Substitutions in a minibinder against the ribosome-binding ATPase YchF

The binder covers a surface of bacterial YchF made of beta strands and the loops and helices beside them, where aromatic and aliphatic side chains lie among charged ones. The target sequence may represent a single domain of this ribosome-binding ATPase. The binder has 67 residues, with two helices followed by three strands. All structures and changes in binding described here are computed, with nothing measured at the bench.

Target sequence: MLGLISFLTAGEPEVRAWTIRRGTHAVDAAGAIHSDIRRGFIRAETVSYDHFREAGNMAKAKEKGWVRLEGKDYVVQDGDMLLFRFNV

Starting binder sequence: MTDEERAEELRASIRRYLEESAEVRDSGENVSQVLDLGDGRYLLAVARPAPSQRAEDAEIEVSIERR

Backbone model:
Amino acid sequence: MLGLISFLTAGEPEVRAWTIRRGTHAVDAAGAIHSDIRRGFIRAETVSYDHFREAGNMAKAKEKGWVRLEGKDYVVQDGDMLLFRFNV
Amino acid sequence: MTDEERAEELRASIRRYLEESAEVRDSGENVSQVLDLGDGRYLLAVARPAPSQRAEDAEIEVSIERR
């Protein structure tokens, strides 16, 4: 329990939490969704939990400049909202 | 709601994301969204931006996946 965190994915209308180990890299978090996303990983659009709560949705987070583009070695933080960009 | 209706909802959602994200359309990179079906399955939508860079031209495929 103490070594686990969650990241969020936004599929309107609902947000889904994914459980991962603390210290998990973004590329490995993508694999929790699908192996193709891990294999083709390019970057993760990332918004912190606090910023996503304030913005209310991804479009507003973009307007505020809070969406970061993170690489495969980014260590996912608890509550991060992630959207993966990848090639097949 | 049926799986088909949920799939159409997810398809509309990811197309809206592309409409709002010119840099994604310009990059040509795939994006995905997920919708939980609540029974151990989830829908995975993958959008492939078109060479035209128009959101309406993007190819969107929705599949059923298991955890």

Each trial applies its substitutions to the parent sequence, meaning the best design up to that point, and is compared with it.

Trial 1 makes Glu29Asp/Asn30Met/Leu35Phe, and predicted affinity is far higher. Binder position 30, on strand 1, keeps its backbone hydrogen bond and packing with target Phe86, while the longer methionine also reaches target Asn87 and Val88. In the preceding loop, binder Asp29 retains the salt bridge to target Arg85 but gives up the one to target Arg43. Binder Phe35, on strand 1, rests against target Pro13, where leucine has no lasting contact. Elsewhere, hydrogen bonds form from binder Ser27 to target Arg85 and from binder Arg48 to target Asn87 and Val88, while binder Ser32 loses its packing against target Phe86. Fuller coverage of the target's C-terminal end may explain the gain, though no substitution is isolated. This variant becomes the parent sequence.

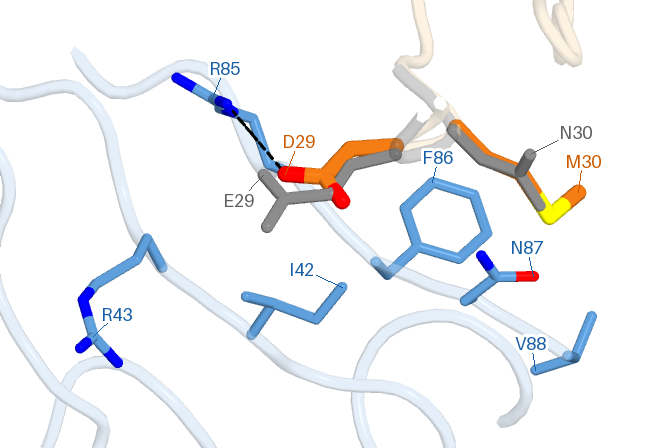
Asn30Met and Glu29Asp near target Arg43, Arg85, Phe86, Asn87 and Val88, with old side chains gray, new ones orange and target residues blue. Throughout, dashed lines are the polar contacts of just the one model drawn; the text follows the consensus of the predictions, so the two can differ.

Trial 2, Tyr17Arg/Met30Asn/Ser63Arg, ranks far worse. The variant cannot be placed reliably on the target, so only the old contacts offer clues. Binder Tyr17, on helix 1, lies against target Leu83 and hydrogen bonds to target Glu45, and arginine may suit that partly nonpolar site poorly. The methionine that reaches the target's last residues is also removed. Binder Ser63, on strand 3, has no regular contact to lose.

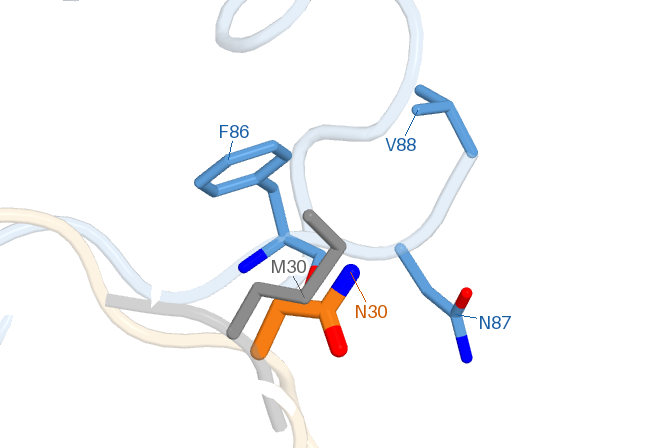
Met30Asn with target Phe86, Asn87 and Val88.

With Val46Ile in trial 3, predicted affinity is about the same. Both side chains pack from binder strand 2 against target Phe86, so the site seems to have room for an extra carbon without rewarding it. Some other contacts shift, with binder Val34 now meeting target Thr9, but the parent sequence keeps valine.

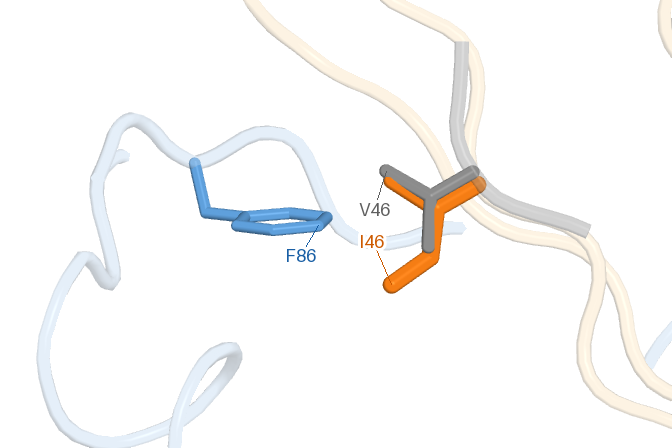
Val46Ile beside target Phe86.

Trial 4 introduces Val31Glu/Gln33Asn/Arg67Ile, and computed binding goes down sharply. No dependable model of the complex emerges. In the parent sequence, Val31 and Gln33 on strand 1 touch target Leu83 and Gly11 respectively, and the binder's terminal Arg67 lies against target Arg16. Placing a carboxylate against leucine is a plausible cost, although the other substitutions may contribute.

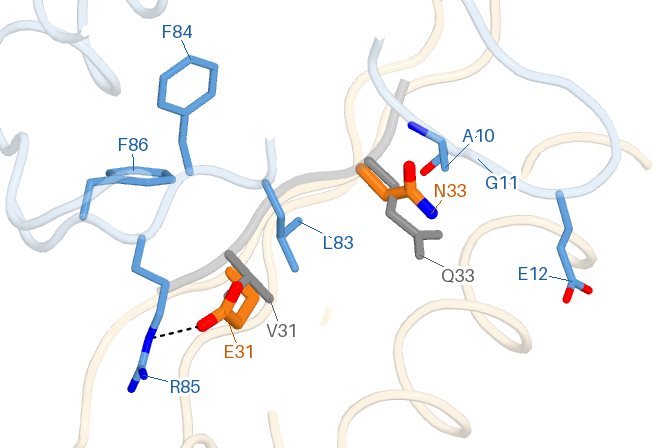
Val31Glu and Gln33Asn with target Ala10 to Glu12 and Leu83 to Phe86.

In trial 5, Ser13Arg/Met30Asn/Glu65Leu gives a much poorer predicted binder. On helix 1, binder Arg13 trades serine's hydrogen bond to the backbone of target Glu12 for a salt bridge, while binder Arg16 loses its own bridge to that glutamate. Binder Asn30 keeps the backbone pairing but no longer covers target Asn87 and Val88, and binder Leu65, on strand 3, only grazes target His34. The new salt bridge may simply replace an old one, leaving the lost packing uncompensated.

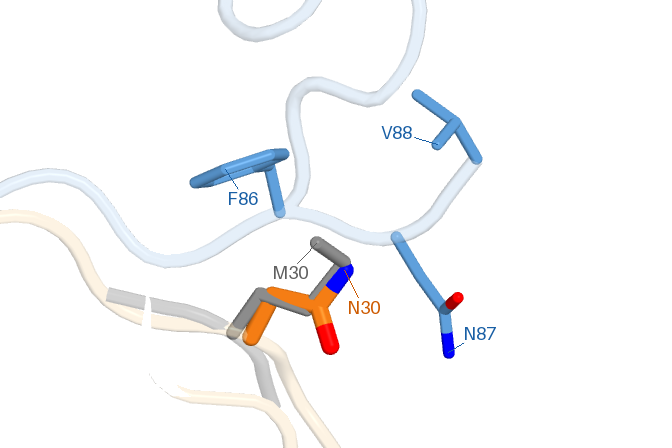
Met30Asn alongside target Phe86, Asn87 and Val88.

Trial 6 tests Glu20Lys/Val24Gly/Arg67His, and predicted affinity decreases greatly. Binder Glu20 on helix 1 brushes target Ala59, and binder Val24 on helix 2 brushes target Glu45 and Arg85; neither replacement holds a contact. Binder His67 hydrogen bonds to target Arg16 but lacks arginine's bond to the backbone of target Ala17. These modest changes do not readily explain so large a drop, though glycine may destabilize helix 2.

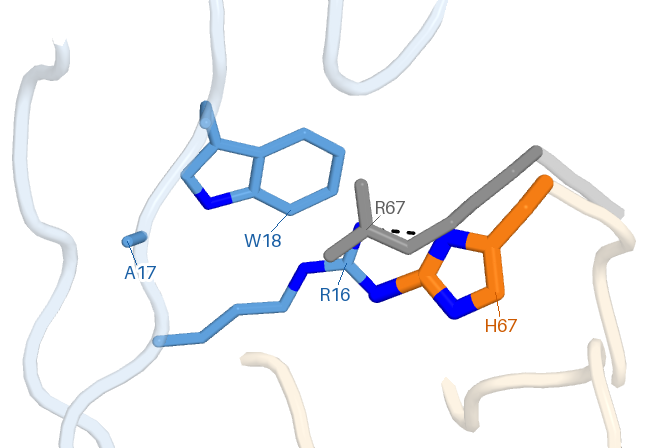
Arg67His near target Arg16, Ala17 and Trp18.

Tyr17Leu/Met30Tyr/Gln33Thr, in trial 7, ranks much worse. Its position on the target is uncertain. Leucine cannot make binder Tyr17's hydrogen bond to target Glu45, a rigid ring may fit the target's end less well than flexible methionine, and threonine may fall short of target Gly11. These possibilities cannot be separated.

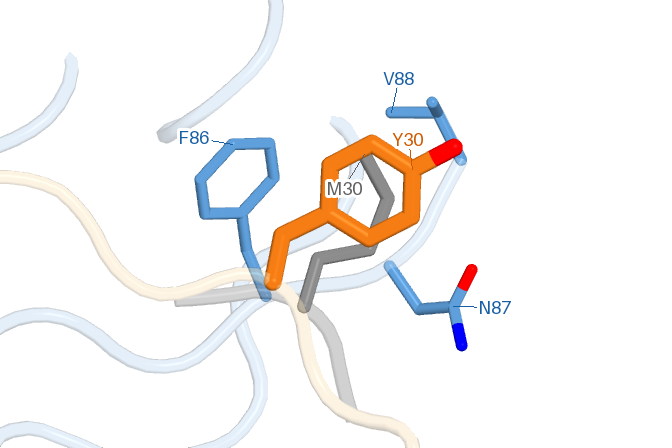
Met30Tyr with target Phe86, Asn87 and Val88.

Trial 8 makes Ser32Lys alone, and predicted affinity is far lower. Binder Ser32, on strand 1, makes only glancing contact with target Ile37, Leu83, Phe84 and Phe86. The variant has no reliable bound arrangement, but those neighbours suggest a confined, hydrophobic space that cannot accept a long, charged side chain. A residue with little contact can still matter by being small.

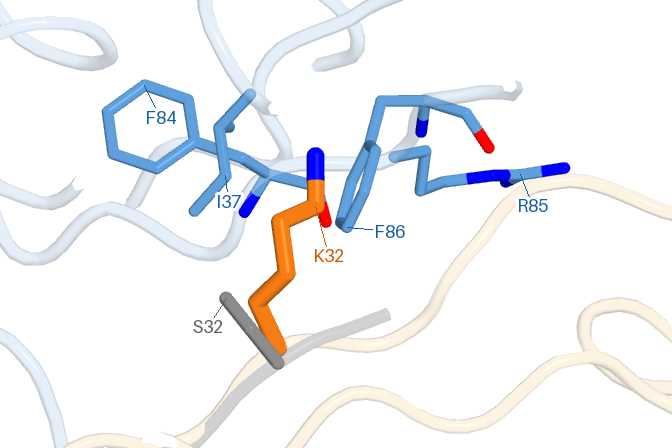
Ser32Lys laid onto the parent sequence's pose, with target Ile37, Phe84, Arg85 and Phe86.

With Phe35Asp/Val46Thr/Arg48Leu in trial 9, computed binding goes down steeply. The new contacts cannot be established. In the parent sequence, Phe35 and Val46 offer nonpolar surfaces to target Pro13 and Phe86, and both become polar here. Leucine also cannot supply the hydrogen bonds from binder Arg48, on strand 2, to target Asn87 and the backbone of target Val88. Any of these could account for the loss.

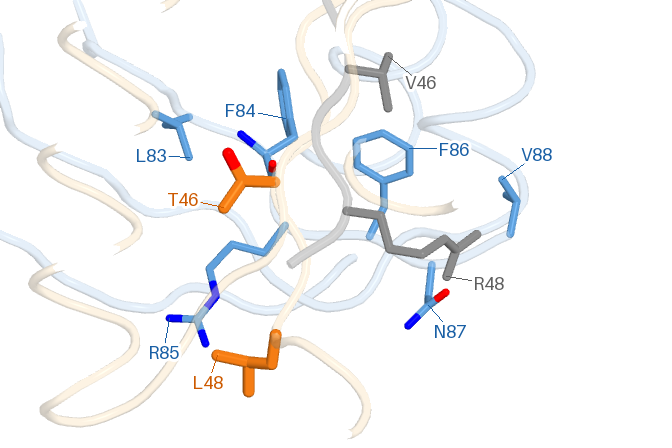
Arg48Leu and Val46Thr laid onto the parent sequence's pose, with target Leu83 to Val88.

Trial 10, Gln33Leu, is a poorer predicted binder. Glutamine lies against Gly11 in a target loop, whereas leucine merely skims target Leu83. Binder Arg16 also loses its salt bridge to target Glu12, although binder Glu23 gains one to target Arg85. A long polar side chain probably suits the loop's exposed backbone better than a branched hydrocarbon does.

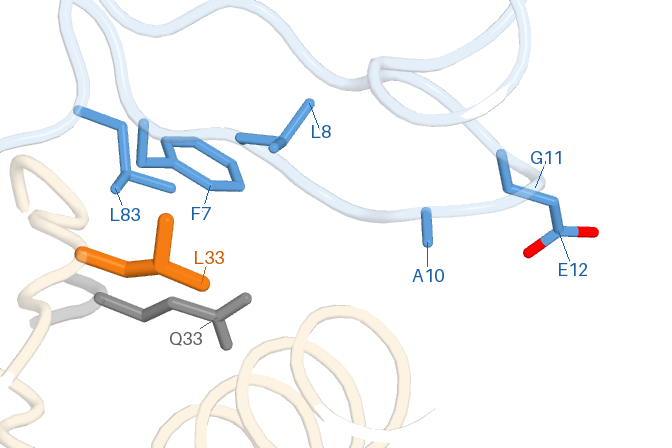
Gln33Leu among target residues including Ala10, Gly11, Glu12 and Leu83.

In trial 11, Glu65Ala leaves predicted affinity essentially unchanged. Glutamate rests on target His34 and alanine makes no persistent contact, so this interaction appears to add little. The substitution is not carried forward.

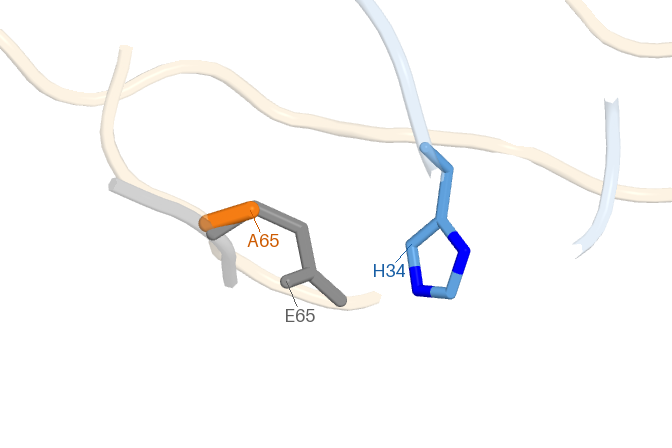
Glu65Ala beside target His34.

Trial 12 combines Met30Gln/Val34Thr/Glu65Arg and ranks about level with the parent sequence. Binder Gln30 preserves the pairing and packing with target Phe86 and hydrogen bonds to the backbone of target Val88. On strand 1, binder Thr34 stays against target Trp18 and adds a hydrogen bond to target Thr9. Binder Arg65 touches and hydrogen bonds to target His34. The new bonds may only repay the cost of taking polar groups out of water, or gains and losses may cancel. The parent sequence stands.

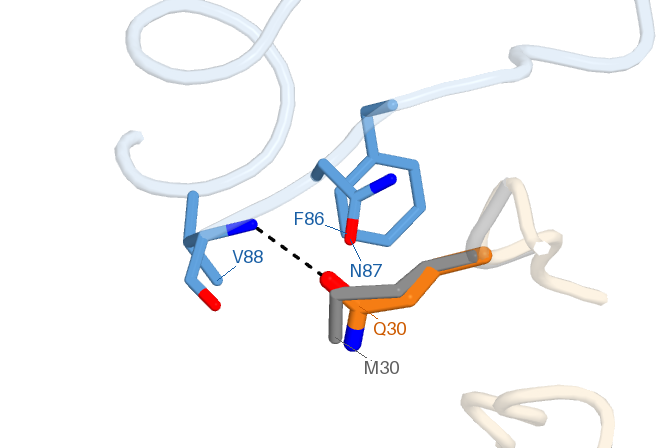
Met30Gln with target Phe86, Asn87 and Val88.

After Asp36Tyr in trial 13, computed binding holds roughly steady. Tyrosine, on binder strand 1, still lies against target Arg16 but cannot form aspartate's salt bridge. Either that bridge contributes little or the ring's packing makes up for it. Aspartate is retained.

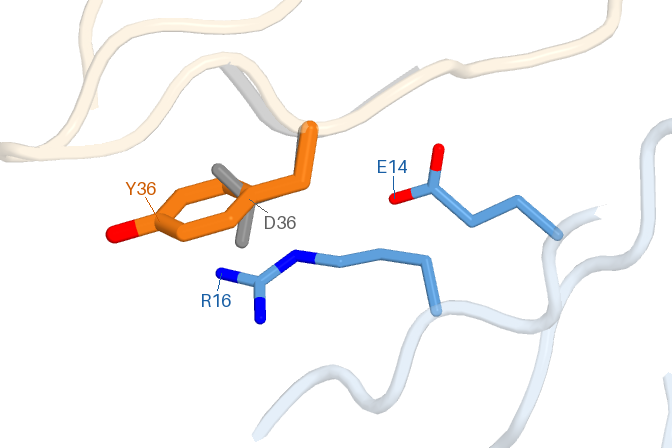
Asp36Tyr near target Glu14 and Arg16.

Trial 14 makes Arg67Glu, and predicted affinity increases. The binder's terminal arginine hydrogen bonds to the backbone of target Ala17 but puts a positive charge next to target Arg16. Glutamate gives up that bond, keeps the packing and forms a salt bridge, so turning repulsion into attraction is the likely benefit. Elsewhere, binder Arg6 gains a salt bridge to target Glu14, binder Phe35 moves from target Pro13 to Gly11, and binder Arg16 loses its bridge to target Glu12. This variant becomes the parent sequence.

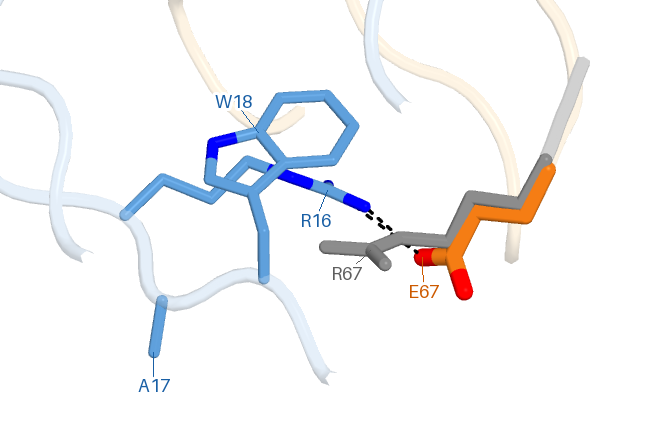
Arg67Glu near target Arg16, Ala17 and Trp18.

Trial 15, Tyr17Gln/Glu23Gln/Glu67Leu, yields a far poorer predicted binder. How it sits on the target is unresolved. It removes the ring that covers target Leu83, along with the charges behind the salt bridges from binder Glu23, on helix 2, to target Lys62 and from binder Glu67 to target Arg16. Any relief of repulsion between binder Glu23 and target Glu45 is apparently outweighed.

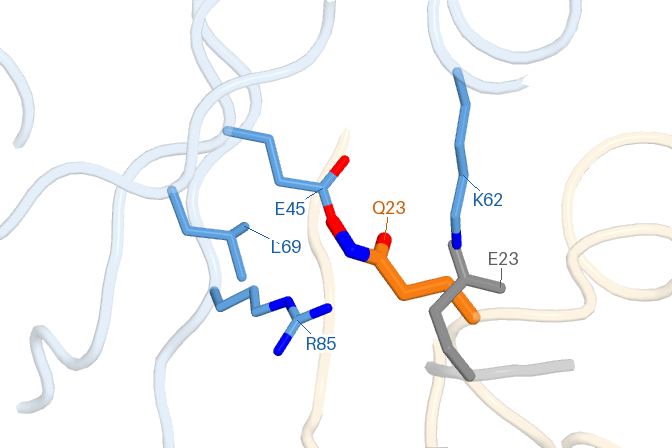
Glu23Gln with target Glu45, Lys62, Leu69 and Arg85.

Trial 16 introduces Ser13Arg/Ser27Glu/Val34Tyr, and predicted affinity is much lower. Binder Arg13 hydrogen bonds to the backbone of target Glu12 but lacks serine's bond to target Gly11. On helix 2, binder Glu27 replaces a hydrogen bond to target Arg85 with a salt bridge, and binder Tyr34 spreads beyond target Trp18 onto Thr9 and Arg16. Meanwhile, binder Gln33 and Phe35 lose their packing against target Gly11, and binder Arg6 loses its bridge to target Glu14. The larger side chains may be pushing the binder away from this target loop, and none is kept.

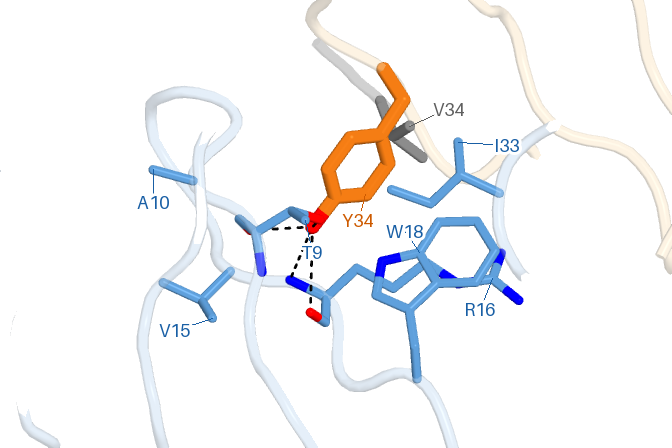
Val34Tyr among target Thr9, Ala10, Val15, Arg16, Trp18 and Ile33.

The best design overall comes from trial 14 and carries Glu29Asp/Asn30Met/Leu35Phe/Arg67Glu. It ranks far better than the starting binder, and its interface is predicted with confidence.

Final binder sequence: MTDEERAEELRASIRRYLEESAEVRDSGDMVSQVFDLGDGRYLLAVARPAPSQRAEDAEIEVSIERE

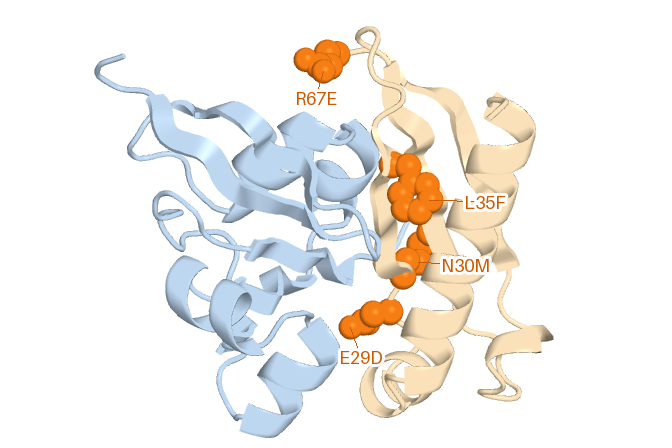
The whole final complex, with the target pale blue, the binder pale orange and side chains that differ from the start as orange spheres.

The predictions favor a binder whose first strand pairs with the backbone of target Phe86 and covers the target's C-terminal end. Methionine serves at binder position 30, and glutamine may too. Around it, binder Ser27 and Asp29 engage target Arg85, and binder Arg48 hydrogen bonds to target Asn87 and Val88. Nonpolar contact comes from binder Tyr17 and Val31 on target Leu83, binder Val34 and Tyr42 on target Trp18, binder Phe35 on the loop around target Gly11, and valine or isoleucine at binder position 46 on target Phe86. Most of these roles are inferred from contacts or combined substitutions.

The clearest predicted preferences, from single substitutions in the binder, are for small serine over lysine at position 32, polar glutamine over leucine at 33, and acidic glutamate over arginine at 67, facing target Arg16. Binder positions 36 and 65 appear tolerant. With less certainty, the predictions favor avoiding charge at binder position 31, loss of the ring at 17, glycine at 24, and bulky side chains at 13 or 34 that may disturb the fit against the loop around target Gly11.